Scientist: A phenylalanine on a helix of our target, a PemK-like protein from Cyanobacteriota, marks one end of a largely hydrophobic site.

The target sequence is: MNIRRGEVIRINLNPTSGREQSGDARPCLVLSHGKFNADRKGIVVVSPITSTIKPGIKTMIPIPDGFAVRGSVIAEQVRTVDLNTRWWKTTGEVLPFEFVNRVVATLSVIIG

The starting minibinder, 82 residues long, is: SEADRRAYAEAIMDVKILRILLHGLLREGGGGPENKARLRREAREAVREIRAQIAALEDPDLRRRAERALERAMRRVERMLS

A model of the two together, with the target as the first chain:
């Protein structure tokens, strides 16, 4: 499994859907590096991306211009996901190192 | 150098992600002794990898800062898995 830090992947995050359903898949930013993801056999650390302004969510980090994916990363909704148990597909897009670093730094403040 | 500063930032990201990963795996697998033992093994492997990244940094001040960050993360992981 060759998923890199900064890659945008779509994941079905519904816990009851399993691997067969793509309809509820959400774009997510991969925060864990590629070797980590491969060594853990498809376990990734991700934060979801939304195009919707969500009241009450303080930490939405807008994605820079120049990418097909649009919206903001919801840093506080970071989660660990086992991709072997879910439908997923890469978009092929990798966001810049500096943006990913900013997301991870913001997470560090939130989690404390 | 800029390459060294980037490698430092990558190492720091890996330190931060380690805590997040282990917290998530603990939530999913629960606090039983078998899962905690598995998570301790995962943490040791990840720490080994991060130490190699830190050792490759050229600037000794950046190495020291990254080592301190890793030490803080390890203490938090130990508390989490105690």
């Amino acid at each position: 499994m060759n998923i890199r830090r900064g890659e945008v992947i779509r994941i079905n995050l519904n816990p009851t859907s399993g691997r067969e359903q793509s309809g509820d898949a959400r774009p997510c930013l991969v925060l864990s590096h590629g070797k980590f993801n491969a060594d853990r056999k498809g376990i990734v650390v991700v934060s979801p991306i939304t195009s919707t302004i969500k009241p009450g969510i303080k930490t939405m980090i807008p994605i820079p211009d120049g990418f097909a994916v649009r919206g903001s990363v919801i840093a506080e909704q970071v989660r660990t996901v086992d991709l072997n148990t879910r439908w997923w597909k890469t978009t092929g897009e990798v966001l810049p190192f500096e943006f990913v670093n900013r997301v991870v730094a913001t997470l560090s403040v939130i989690i404390g | 150098s800029e390459a060294d500063r980037r490698a430092y930032a990558e190492a720091i990201m890996d330190v931060k992600i380690l805590r997040i990963l282990l917290h998530g795996l603990l939530r999913e697998g629960g606090g039983g002794p078998e899962n905690k033992a598995r998570l301790r093994r995962e943490a040791r492997e990840a720490v080994r990898e991060i130490r190699a990244q830190i050792a490759a940094l050229e600037d000794p001040d950046l190495r020291r800062r990254a080592e301190r960050a890793l030490e803080r993360a390890m203490r938090r992981v130990e508390r989490m898995l105690s």

Colleague: That is target Phe97, and the binder's first helix runs from there toward target Val78 and Thr80. Every structure and effect on binding here is a computed estimate, not a measurement.

Scientist: Binder Glu28, on that first helix, has no steady target contact. Classify E28Q as affinity-enhancing, affinity-reducing, or neutral.

Colleague: Affinity-enhancing, by prediction, so it becomes the parent for further mutations. Gln28 hydrogen-bonds to the backbone of target Thr80, perhaps because its amide can donate a bond where glutamate cannot.

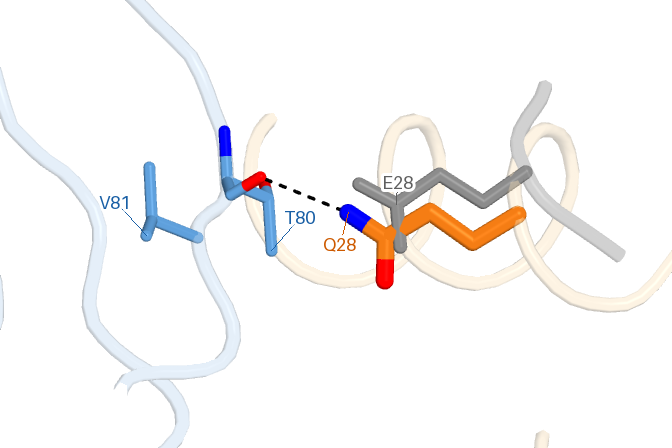
E28Q is shown near target Thr80 and Val81, with the old side chain gray, the new one orange and target residues blue. In every panel, a dashed line is a polar contact in that particular model; a bond that most other predictions lack is treated as absent in the text.

Scientist: Binder Ile17 rests against target Leu31, Ser32, Val45 and Val104, while Gly24 grazes Thr80. I'm worried I17L/G24V might wreck binding. Should I be?

Colleague: No, it is predicted to enhance it, and both mutations carry forward. Leu17 keeps only Leu31, but Val24 meets target Val78 and Arg79. Valine plausibly fills space that glycine leaves empty, though this candidate cannot separate their contributions.

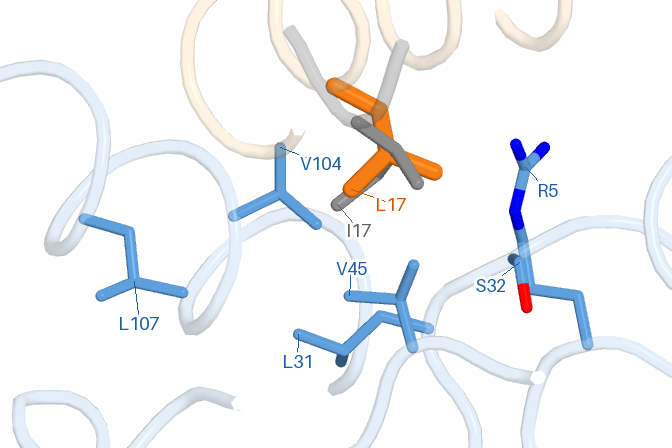
I17L is shown with target Leu31, Ser32, Val45 and Val104.

Scientist: Binder Asp14 forms a salt bridge with target Arg5. Real talk, is D14G bad news for binding?

Colleague: Yes, predicted binding suffers, so the parent stays. Gly14 hardly reaches Arg5. Losing the charge pair probably hurts, and glycine may also loosen the helix.

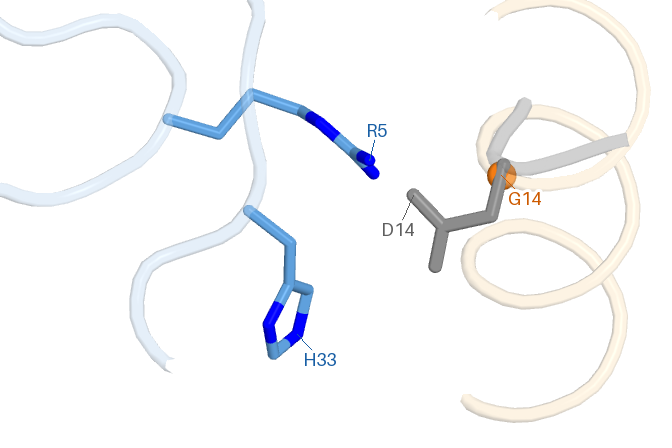
D14G is shown beside target Arg5 and His33.

Scientist: Binder Ala9 touches target Phe97, and Ile20 nestles among Val78, Leu107 and Ile111. How would you classify A9L/I20F?

Colleague: Strongly affinity-reducing, in the prediction. Leu9 still meets Phe97, but Phe20 retains only Ile111, and binder Arg19 and Val24 lose contacts. The ring may be too bulky, although either mutation could contribute.

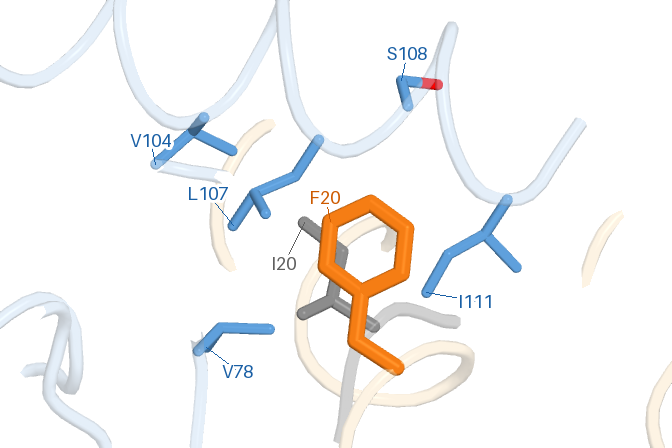
I20F is shown among target Val78, Leu107 and Ile111.

Scientist: Binder Arg19 lies against target Ile111 and hydrogen-bonds to Ser108 and the Gly112 backbone. Should I worry about changing it along with Ile20, in R19M/I20Y?

Colleague: Yes, binding is predicted to worsen greatly. Met19 only brushes Ile111. Tyr20 contacts target Val45, Val78 and Ile111 and bonds to the Val78 backbone, but binder Arg27 and Gln28 lose their hydrogen bonds. The losses seem to outweigh the gains.

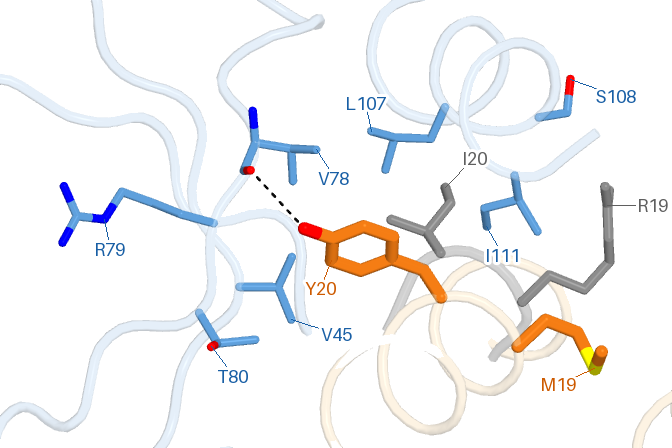
R19M/I20Y is shown with target Val45, Val78, Ser108 and Ile111.

Scientist: Binder Asp14 pairs with Arg5, while Glu49, on the second helix, sits near the like-charged target Asp39. Is D14E/E49Q bad news?

Colleague: No, the predicted news is neutral, and the parent stays. Glu14 keeps the salt bridge, and Gln49 skims target Lys35. Removing the apparent repulsion brings no evident benefit in this pair.

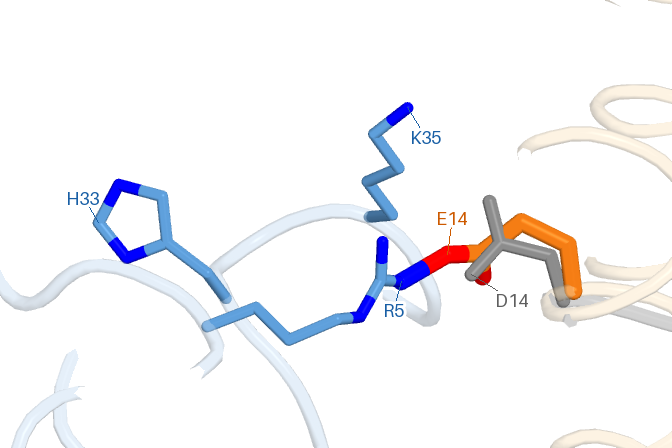
D14E is shown with target Arg5, His33 and Lys35.

Scientist: Then classify D14E alone, again replacing the aspartate that pairs with target Arg5.

Colleague: Neutral, as modelled, so Asp14 remains. Glu14 holds Arg5, and binder Glu49 gains a salt bridge to target Lys35. Either acid seems to serve at position 14.

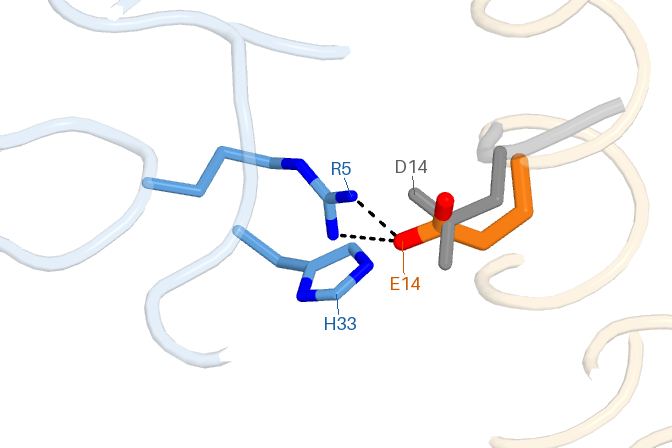
D14E is shown beside target Arg5 and His33.

Scientist: Binder Lys16 lies across target Val104 and Ser108. I'm worried K16N might wreck binding. Should I be?

Colleague: Yes, binding is expected to worsen. Asn16 scarcely reaches either residue, probably because it lacks lysine's long hydrocarbon stem.

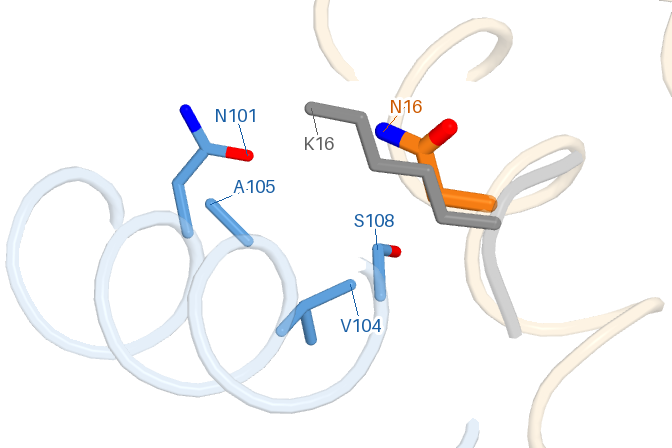
K16N is shown facing target Val104 and Ser108.

Scientist: K16N/Q28R changes that same lysine plus binder Gln28, which hydrogen-bonds to target Thr80. Frankly, is that bad news?

Colleague: Yes, computed binding suffers. Asn16 again falls short, Arg28 finds no steady partner, and binder Arg27 loses its bond to the target Val78 backbone. Arginine apparently offers no rescue.

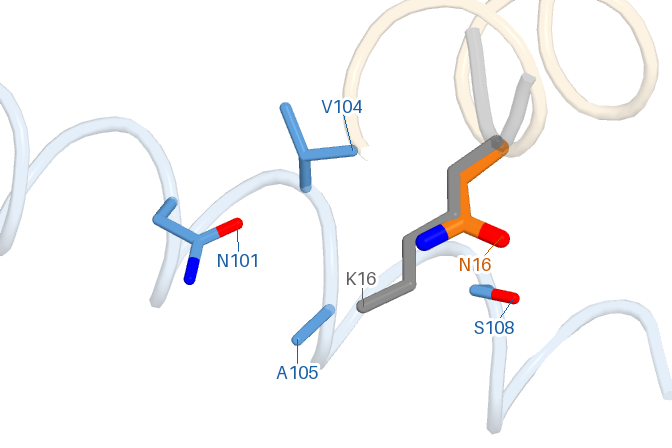
K16N is shown near target Asn101, Val104, Ala105 and Ser108.

Scientist: Back to binder Ile20, among target Val78, Leu107 and Ile111. Does I20M enhance affinity, reduce it, or neither?

Colleague: It sharply reduces predicted affinity. Met20 touches target Val104, Leu107, Ser108 and Ile111 but leaves Val78. Taken with the aromatic candidates, this suggests that isoleucine's compact, branched shape matters beyond being hydrophobic.

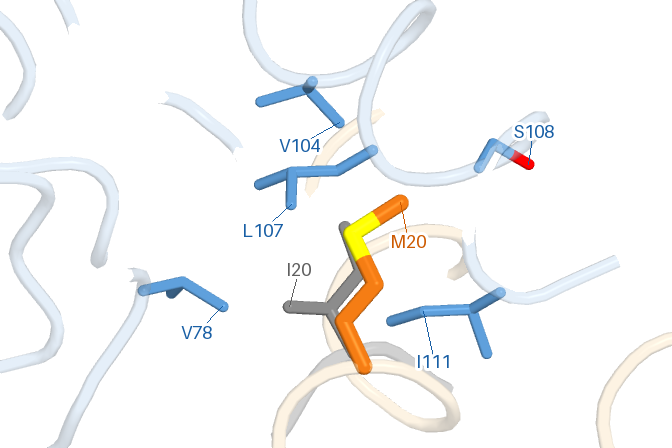
I20M is shown among target Val78, Val104, Leu107, Ser108 and Ile111.

Scientist: Binder Met13 is surrounded by target Arg5, Phe97, Val100, Asn101 and Val104. Should M13Y worry me?

Colleague: No, it is predicted to enhance binding, and this becomes the parent. Tyr13 keeps those neighbours and adds a hydrogen bond to the target Leu31 backbone, a plausible source of the gain. Meanwhile, binder Asp14 trades its Arg5 salt bridge for a hydrogen bond to target His33, and Ile20 loses contact with Val78.

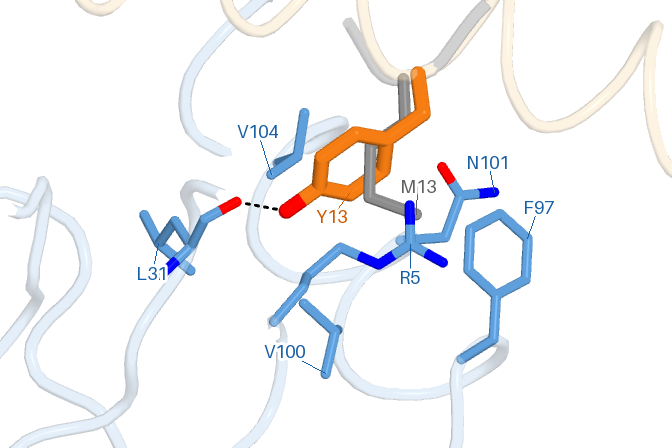
M13Y is shown with target Arg5, Leu31, Phe97, Val100, Asn101 and Val104.

Scientist: Binder Lys16 still rests on target Val104 and Ser108. Real talk, is K16F bad news?

Colleague: Yes, modelled binding suffers. Phe16 keeps both partners and adds target Ala105, while binder Leu17 loses a contact with Phe36. The contacts don't clearly explain the decline.

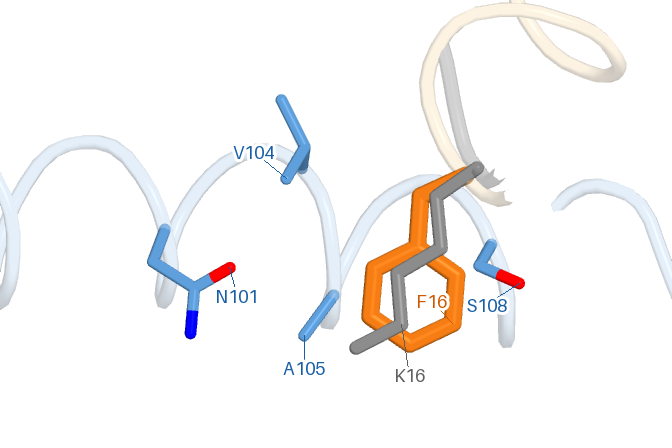
K16F is shown facing target Val104, Ala105 and Ser108.

Scientist: Binder Tyr13 fills the space beside target Phe97 and bonds to the Leu31 backbone. Classify Y13Q.

Colleague: Affinity-reducing, by prediction. Gln13 touches target Arg5 and Phe97 and hydrogen-bonds to Asn101, but gives up Val100, Val104 and Leu31. A smaller polar group apparently cannot replace the ring's packing and reach.

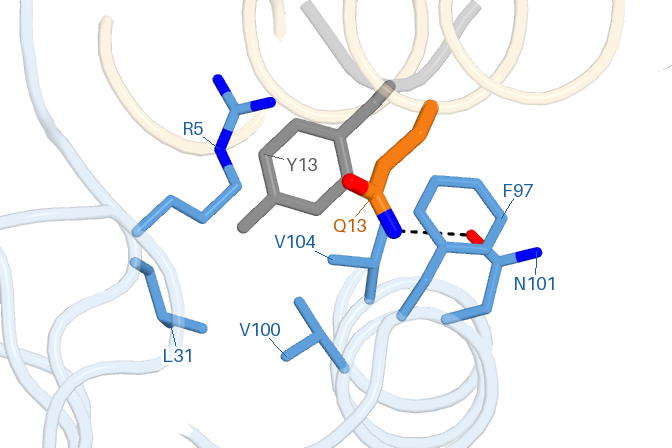
Y13Q is shown with target Arg5, Leu31, Phe97 and Asn101.

Scientist: Binder Val47, on the second helix, makes no lasting target contact. Should I fear that V47A wrecks binding?

Colleague: No, it seems to leave predicted binding alone, and the parent stays. Ala47 is also off the interface, which probably explains the indifference.

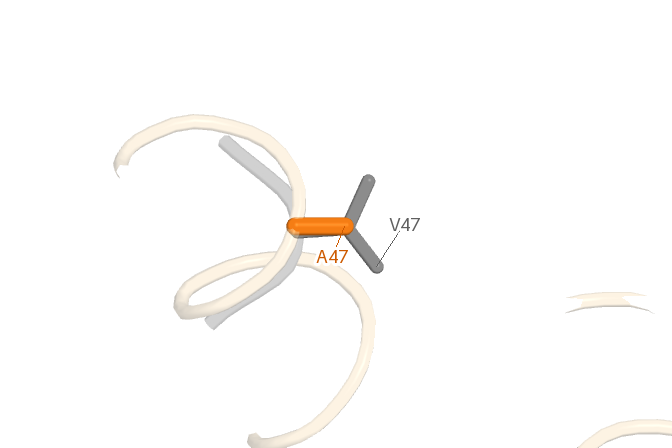
V47A is shown with no target residue close enough to draw.

Scientist: Binder Glu49 now only grazes target Lys35. Honestly, is E49D bad news?

Colleague: No, it is computed to be neutral, and it isn't kept. Asp49 has no steady target partner, so that marginal contact likely contributes little.

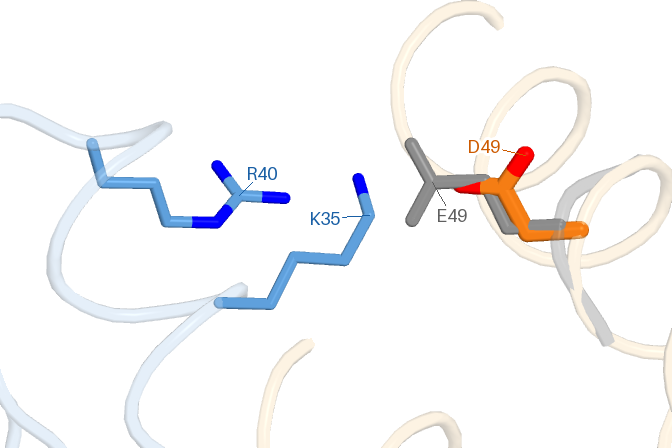
E49D is shown near target Lys35 and Arg40.

Scientist: Binder Leu17 now contacts target Leu31, Ser32 and Phe36. Classify the reversion L17I.

Colleague: Affinity-reducing, as modelled. Ile17 meets target Leu31, Phe36 and Val104, but binder Asp14 loses His33, and Lys16 and Arg19 lose Ser108. Branching next to the backbone may shift how the helix sits in this parent.

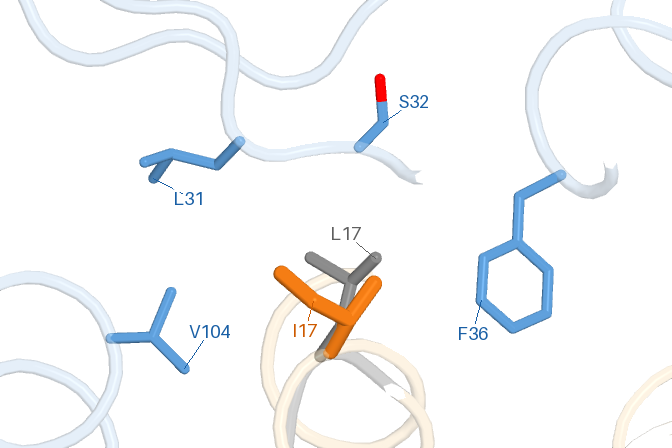
L17I is shown among target Leu31, Ser32, Phe36 and Val104.

Scientist: Which design is best overall?

Colleague: The one carrying M13Y/I17L/G24V/E28Q. It is predicted to bind far better than the start, with a confidently modelled interface.

Its sequence is: SEADRRAYAEAIYDVKLLRILLHVLLRQGGGGPENKARLRREAREAVREIRAQIAALEDPDLRRRAERALERAMRRVERMLS

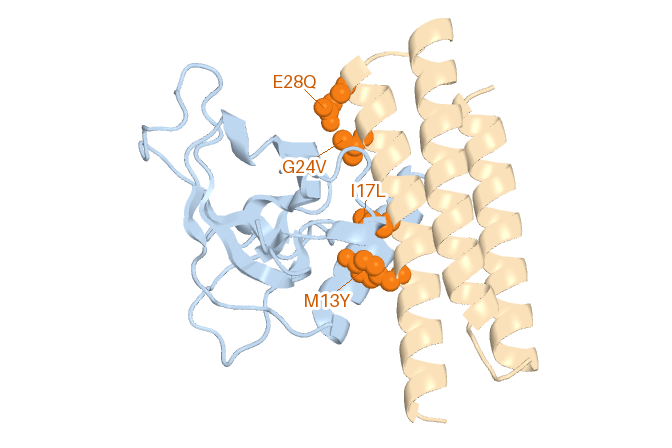
The final complex is shown with the target pale blue, the binder pale orange and side chains that differ from the start as orange spheres.

Scientist: So what does this target want from a binder?

Colleague: The predictions favor one helix with closely fitted hydrophobic residues and polar partners alongside. On the binder, that means Tyr13 packing by target Phe97 while bonding to the Leu31 backbone, leucine at 17, and compact isoleucine at 20. Val24 covers the target strand around Arg79, though its effect is never isolated, and Gln28 bonds to Thr80. Along the edges, they favor an acid at 14 and lysine at 16, and the best design keeps Arg19 bonded to target Ser108 and Gly112.

They disfavor glutamine at 13, glycine at 14, asparagine or phenylalanine at 16, and a return to isoleucine at 17. The mutations tried at 47 and 49 matter little. Above all, they argue against a longer or bulkier residue at 20: every candidate with one fares far worse, though only methionine is tested alone.